The starting design is a nanobody that rests against an archaeal DUF385 domain-containing protein mainly through its CDR2 loop, with help from CDR1 and CDR3.

Target sequence: MKISEELFRPILVTKGRKTGKEHSVMLRAVNHNGKIYFSRHRPDGDWFQNAIINSQVKVQYNGTVFTGHAKLVEDEELNKKISELKYPGEERAKEKRVTIEVTLD

Starting nanobody: ELQLVESGGGLVQAGGSLTVSCAASGFTISTSSMGWSRQAPGKERELVAAIYSNGLTYYADTVKGRFTISRDNAKNTLYLQMNSLKPEDTAMYYCAKLNISPRRGYPYWGQGTQVTVSG

Residues are numbered sequentially along each chain, not by an antibody scheme. The binder's Y52, L56 and Y58 gather around target P43, while its S33, S53 and N99 hydrogen-bond to target E74. All structures and changes in binding described here come from computation, not measurement. Each round mutates the best nanobody so far, called the template.

## Round 1

Binder L56 lies against target P43, K96, R97 and V98, while Y106 has no lasting contact. What do L56->I and Y106->G do?

Computed binding goes up, and the pair enters the template. I56 keeps the same partners, G106 grazes the target, and binder L98 now meets target I52. Removing the ring may let CDR3 settle closer, though neither mutation is tested alone.

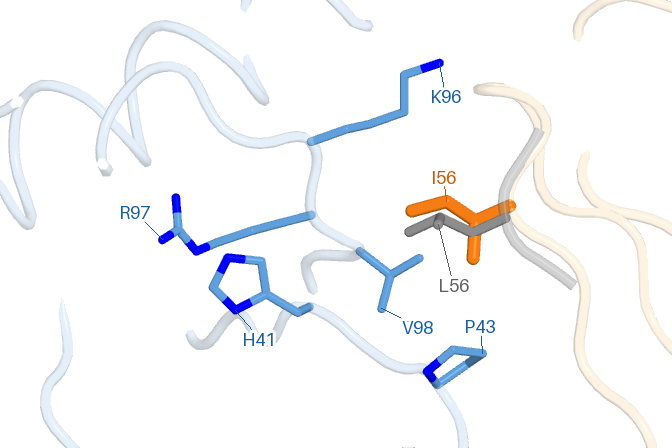
L56->I, with the old side chain in gray, the new in orange, and target residues including P43, K96 and V98 in blue. Throughout, dashed lines are the polar contacts of just the one model drawn; the description keeps to bonds found in a majority of the models.

## Round 2

Binder I56 covers that same patch, and R104 brushes target S55. How does the template respond to I56->F with R104->H?

The variant is predicted to bind worse. F56 keeps its neighbours and H104 finds no stable partner, but binder Y52 loses target V98 and binder N54 loses target E76. The larger ring may nudge CDR2 out of place.

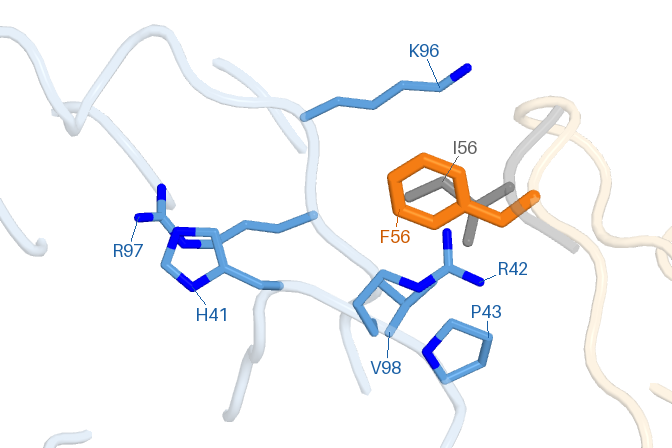
I56->F beside target P43, K96, R97 and V98.

## Round 3

What if R104->G alone removes the arginine that skims target S55?

Computed binding is about unchanged, so the template stays. G104 has no lasting contact, which suggests that the arginine side chain contributes little here.

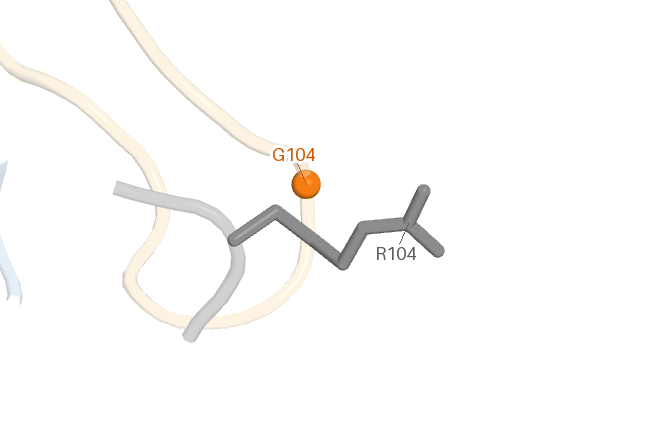
R104->G, with no target residue near enough to be drawn.

## Round 4

In the template, binder S53 leans on target E74, and binder I100 has no regular partner. Do S53->H and I100->S make a difference?

They are predicted to improve binding, and both are carried forward. H53 lies along target E74 and E76, hydrogen-bonding to E76 and the V73 backbone, while S100 remains unengaged. Histidine's longer polar reach plausibly suits this acidic stretch, although its share of the gain is not isolated.

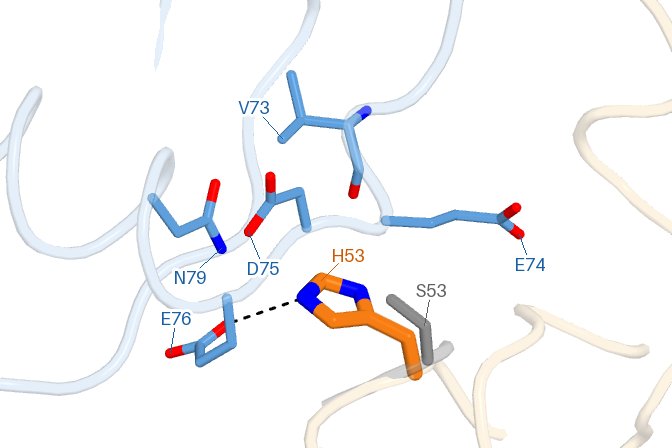
S53->H beside target V73, E74 and E76.

## Round 5

Binder L98 makes only glancing contact with target I52 and L72. What follows from L98->G?

Computed binding goes down sharply. G98 just reaches target E74, and its neighbour N99 loses its hold on target L72 and E74. The leucine probably braces CDR3 in a way that flexible glycine cannot.

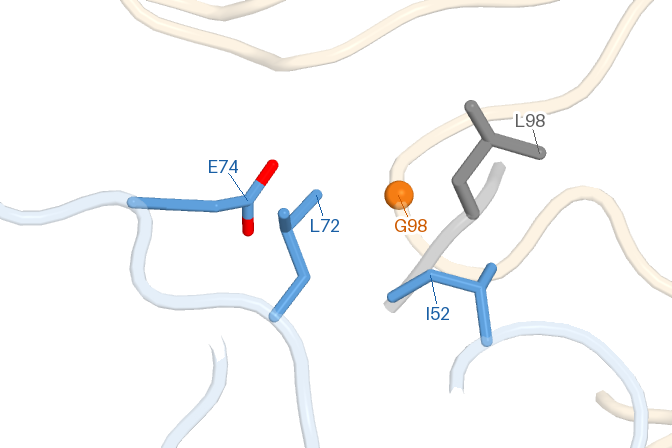
L98->G near target I52, L72 and E74.

## Round 6

Binder N99 hydrogen-bonds to the backbone of target L72 and touches E74. R104, in this template, meets target H69 and bonds through its backbone to target S55. How do N99->D and R104->D fare?

The pair is predicted to impair binding severely, and the nanobody can no longer be placed reliably. Repulsion between D99 and target E74 is a reasonable guess, but either mutation could contribute.

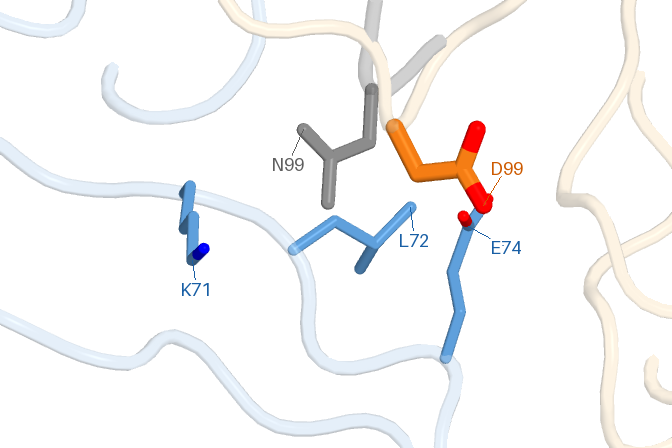
N99->D, overlaid on the earlier pose, near target K71, L72 and E74.

## Round 7

Binder Y52 nestles among target P43, F48, L72 and V98 and hydrogen-bonds to Q49, while binder Y58 covers target P43 and D44. What happens with Y52->S and Y58->N?

This variant is predicted to bind far worse, and its position is uncertain. Small polar side chains presumably cannot cover the largely hydrophobic surface beneath the two rings.

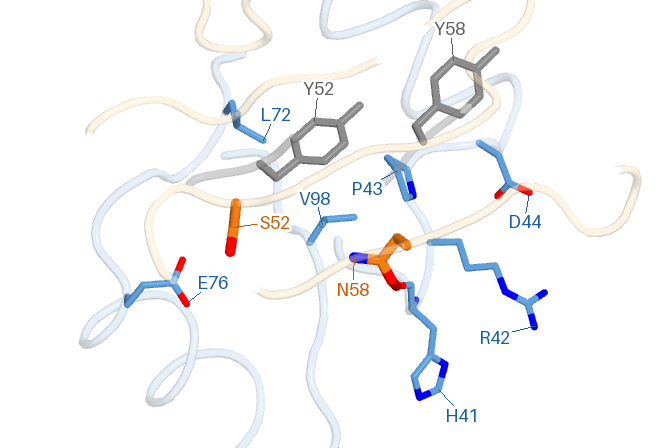
Y52->S and Y58->N with target P43, D44, L72 and V98.

## Round 8

Binder Y52 occupies that hydrophobic patch, and H53 bonds to target V73 and E76. Where do Y52->G and H53->N lead?

Computed binding goes down steeply, with no dependable pose to inspect. Loss of the Y52 ring is a suspect shared with the previous round, though both rounds include a second mutation.

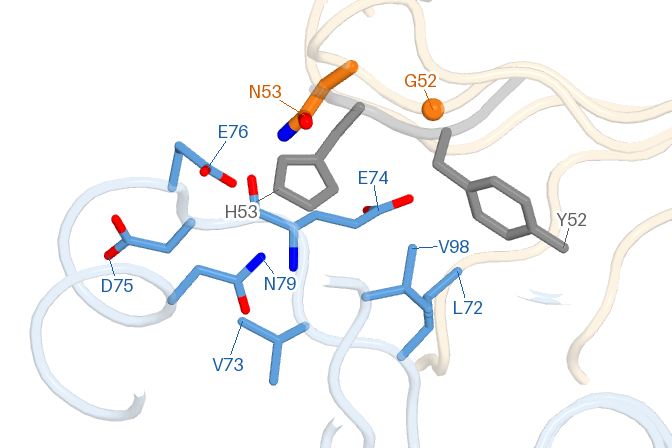
Y52->G and H53->N, overlaid on the earlier pose, near target L72, V73, E76 and V98.

## Round 9

Binder T57 grazes target P43, and P107 rests on target I53. What is the effect of T57->S with P107->G?

Together they are predicted to impair binding. S57 keeps its light touch, but G107 lets go of I53, and binder N99 slips off target E74. Proline may supply both a nonpolar contact and useful loop stiffness.

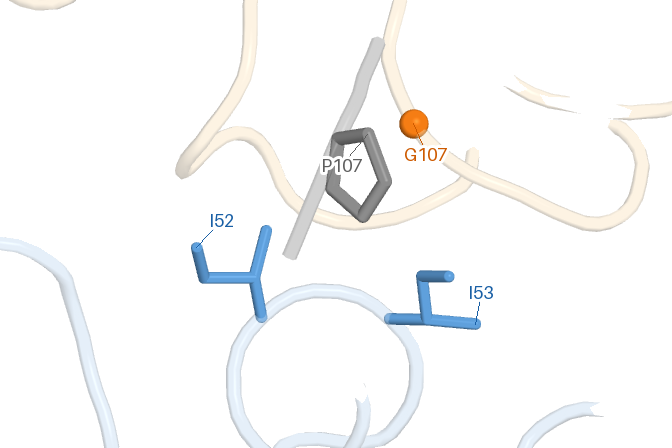
P107->G beside target I52 and I53.

## Round 10

Binder S33 touches target L72 and bonds through its backbone to E74, while Y58 sits over target P43 and D44. What comes of S33->D and Y58->T?

The nanobody is predicted to bind much worse. Its pose shifts, leaving D33 without a stable partner and T58 brushing target Q60, and binder Y52 and H53 each lose a hydrogen bond. An acid near E74 and a missing ring could both be responsible.

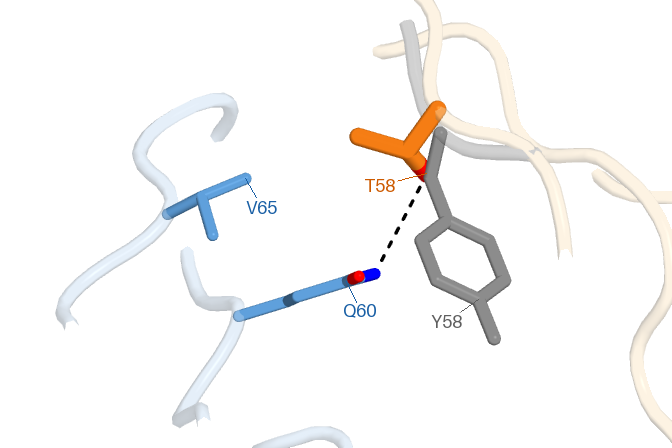
Y58->T near target Q60 and V65, with the old binder overlaid on the new pose.

## Round 11

Binder I56 contacts target P43, K96, R97 and V98, and G106 skims target I52. Does it matter if I56->L and G106->Y restore the starting residues?

It does: computed binding goes down. L56 misses P43, and Y106 makes no lasting contact. This agrees with the first round, again without separating the two positions.

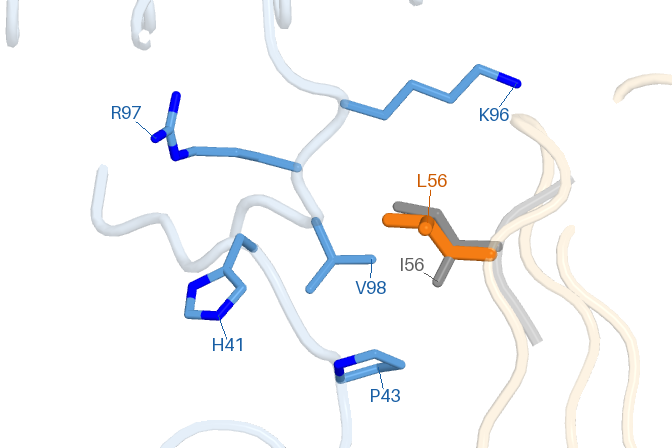
I56->L among target P43, K96, R97 and V98.

## Round 12

Binder Y58 lies on target P43 and D44. How does Y58->W compare?

The mutation is predicted to improve binding and joins the template. W58 keeps both partners and adds target Q49, while binder L98 settles against target L72. The broader ring seems to outweigh two losses, the hydrogen bond from binder Y52 to target Q49 and the salt bridge from binder K64 to target D44.

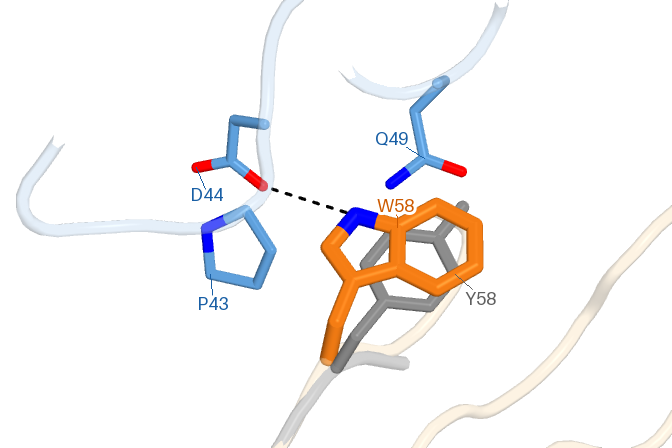
Y58->W beside target P43, D44 and Q49.

## Round 13

Binder N54 hydrogen-bonds with target E76, K96 and R97, and G105 lightly touches target S55, A70 and K71. What do N54->W and G105->E bring?

Computed binding goes down a long way, and no trustworthy pose emerges. Tryptophan probably cannot reproduce asparagine's compact polar network, and glutamate may crowd CDR3.

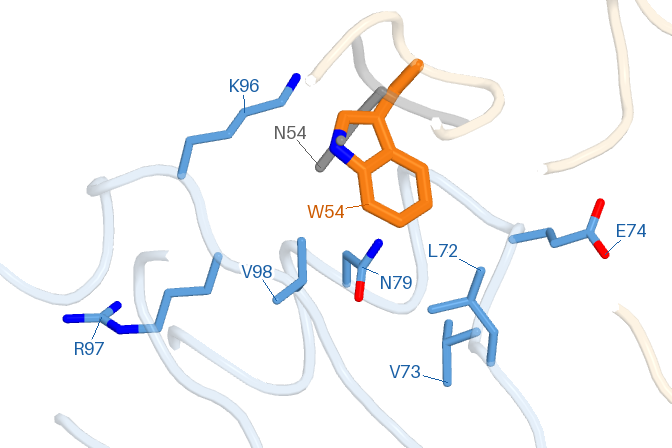
N54->W near target E74, K96, R97 and V98.

## Round 14

Binder S33 now makes two hydrogen bonds to target E74, and G105 still grazes target S55, A70 and K71. What if S33->K accompanies G105->E?

The result is predicted to bind far worse, again with uncertain placement. Lysine may be too long here despite complementing the charge of E74, but G105->E could also explain both this round and the previous one.

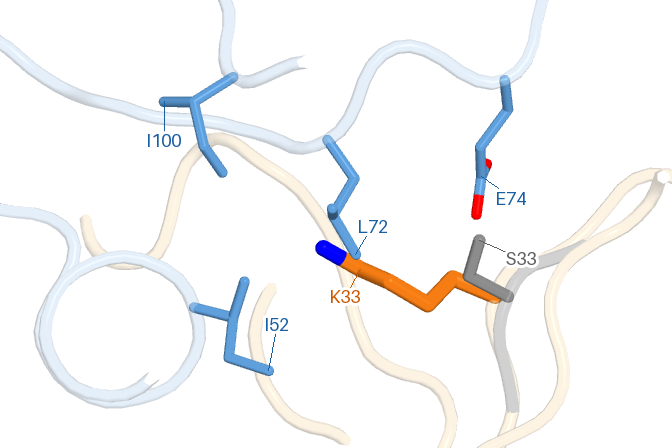
S33->K, overlaid on the earlier pose, near target I52, L72 and E74.

## Round 15

Binder T57 brushes target P43, while W58 spans target P43, D44 and Q49. What happens when T57->W and W58->S move the tryptophan one place along?

The move is predicted to impair binding greatly. W57 hardly reaches P43, and S58 retains only that partner. New contacts elsewhere, including a salt bridge from binder K97 to target E74, do not compensate. The ring appears to help where it faces the target.

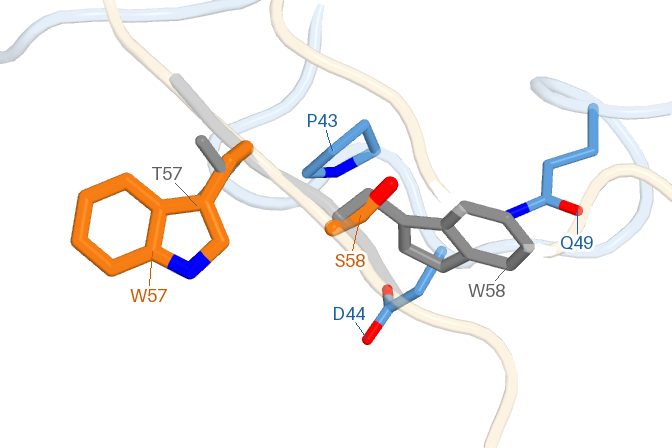
T57->W and W58->S beside target P43, D44 and Q49.

## Round 16

Binder S33 holds target E74, and G106 skims target I52, I53 and S55. How do S33->T and G106->L turn out?

Computed binding goes down markedly. T33 keeps both hydrogen bonds and adds target L72, but L106 has no stable contact, and binder L98, P102 and P107 lose target L72, K71 and I53, respectively. Bulk at position 106 may displace CDR3, consistent with the tyrosine results, though threonine cannot be cleared.

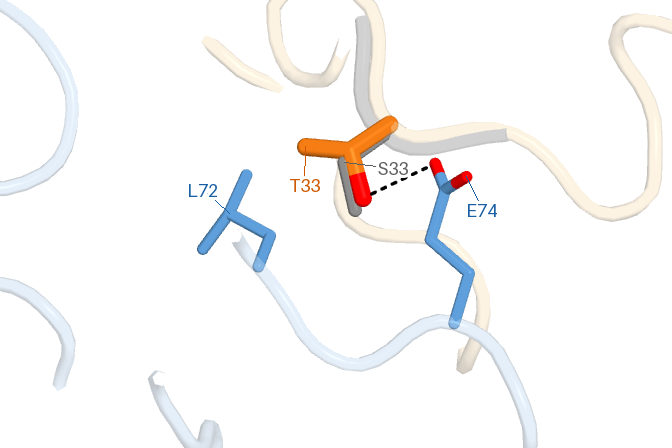
S33->T beside target L72 and E74.

## The resulting design

The best design is the template from round 12, which carries S53->H, L56->I, Y58->W, I100->S and Y106->G. It is predicted to bind far better than the start, with a confidently modelled interface.

Final nanobody: ELQLVESGGGLVQAGGSLTVSCAASGFTISTSSMGWSRQAPGKERELVAAIYHNGITWYADTVKGRFTISRDNAKNTLYLQMNSLKPEDTAMYYCAKLNSSPRRGGPYWGQGTQVTVSG

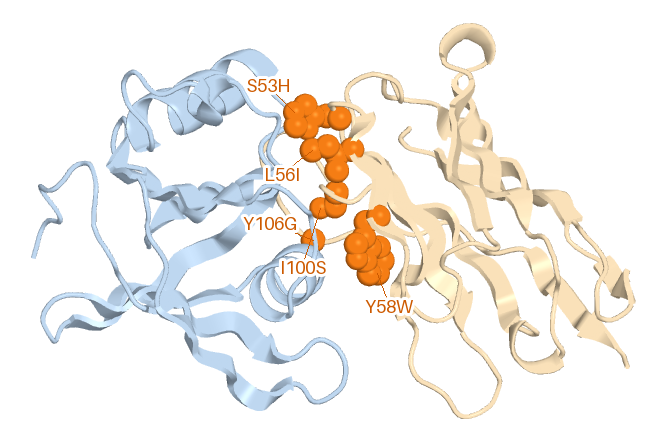
The final complex, with the target in pale blue, the binder in pale orange and the side chains that differ from the start as orange spheres.

The predictions favor a binder whose CDR2 covers the surface around target P43 with an aromatic ring at 52, isoleucine at 56 and tryptophan at 58. Of the gains, only the one at 58 is isolated by a single mutation. Facing target E74 and E76, they favor modestly sized hydrogen-bonding residues, namely binder S33, H53, N54 and N99. In CDR3 they favor leucine at 98 and, less certainly, glycine at 106 and proline at 107, while the side chain at 104 appears dispensable.

The changes to avoid, judging mostly from paired mutations, are shrinking the binder's residues at 52, 58 or 98, placing acids near target E74, and adding substantial bulk at binder positions 33, 54, 56, 105 or 106.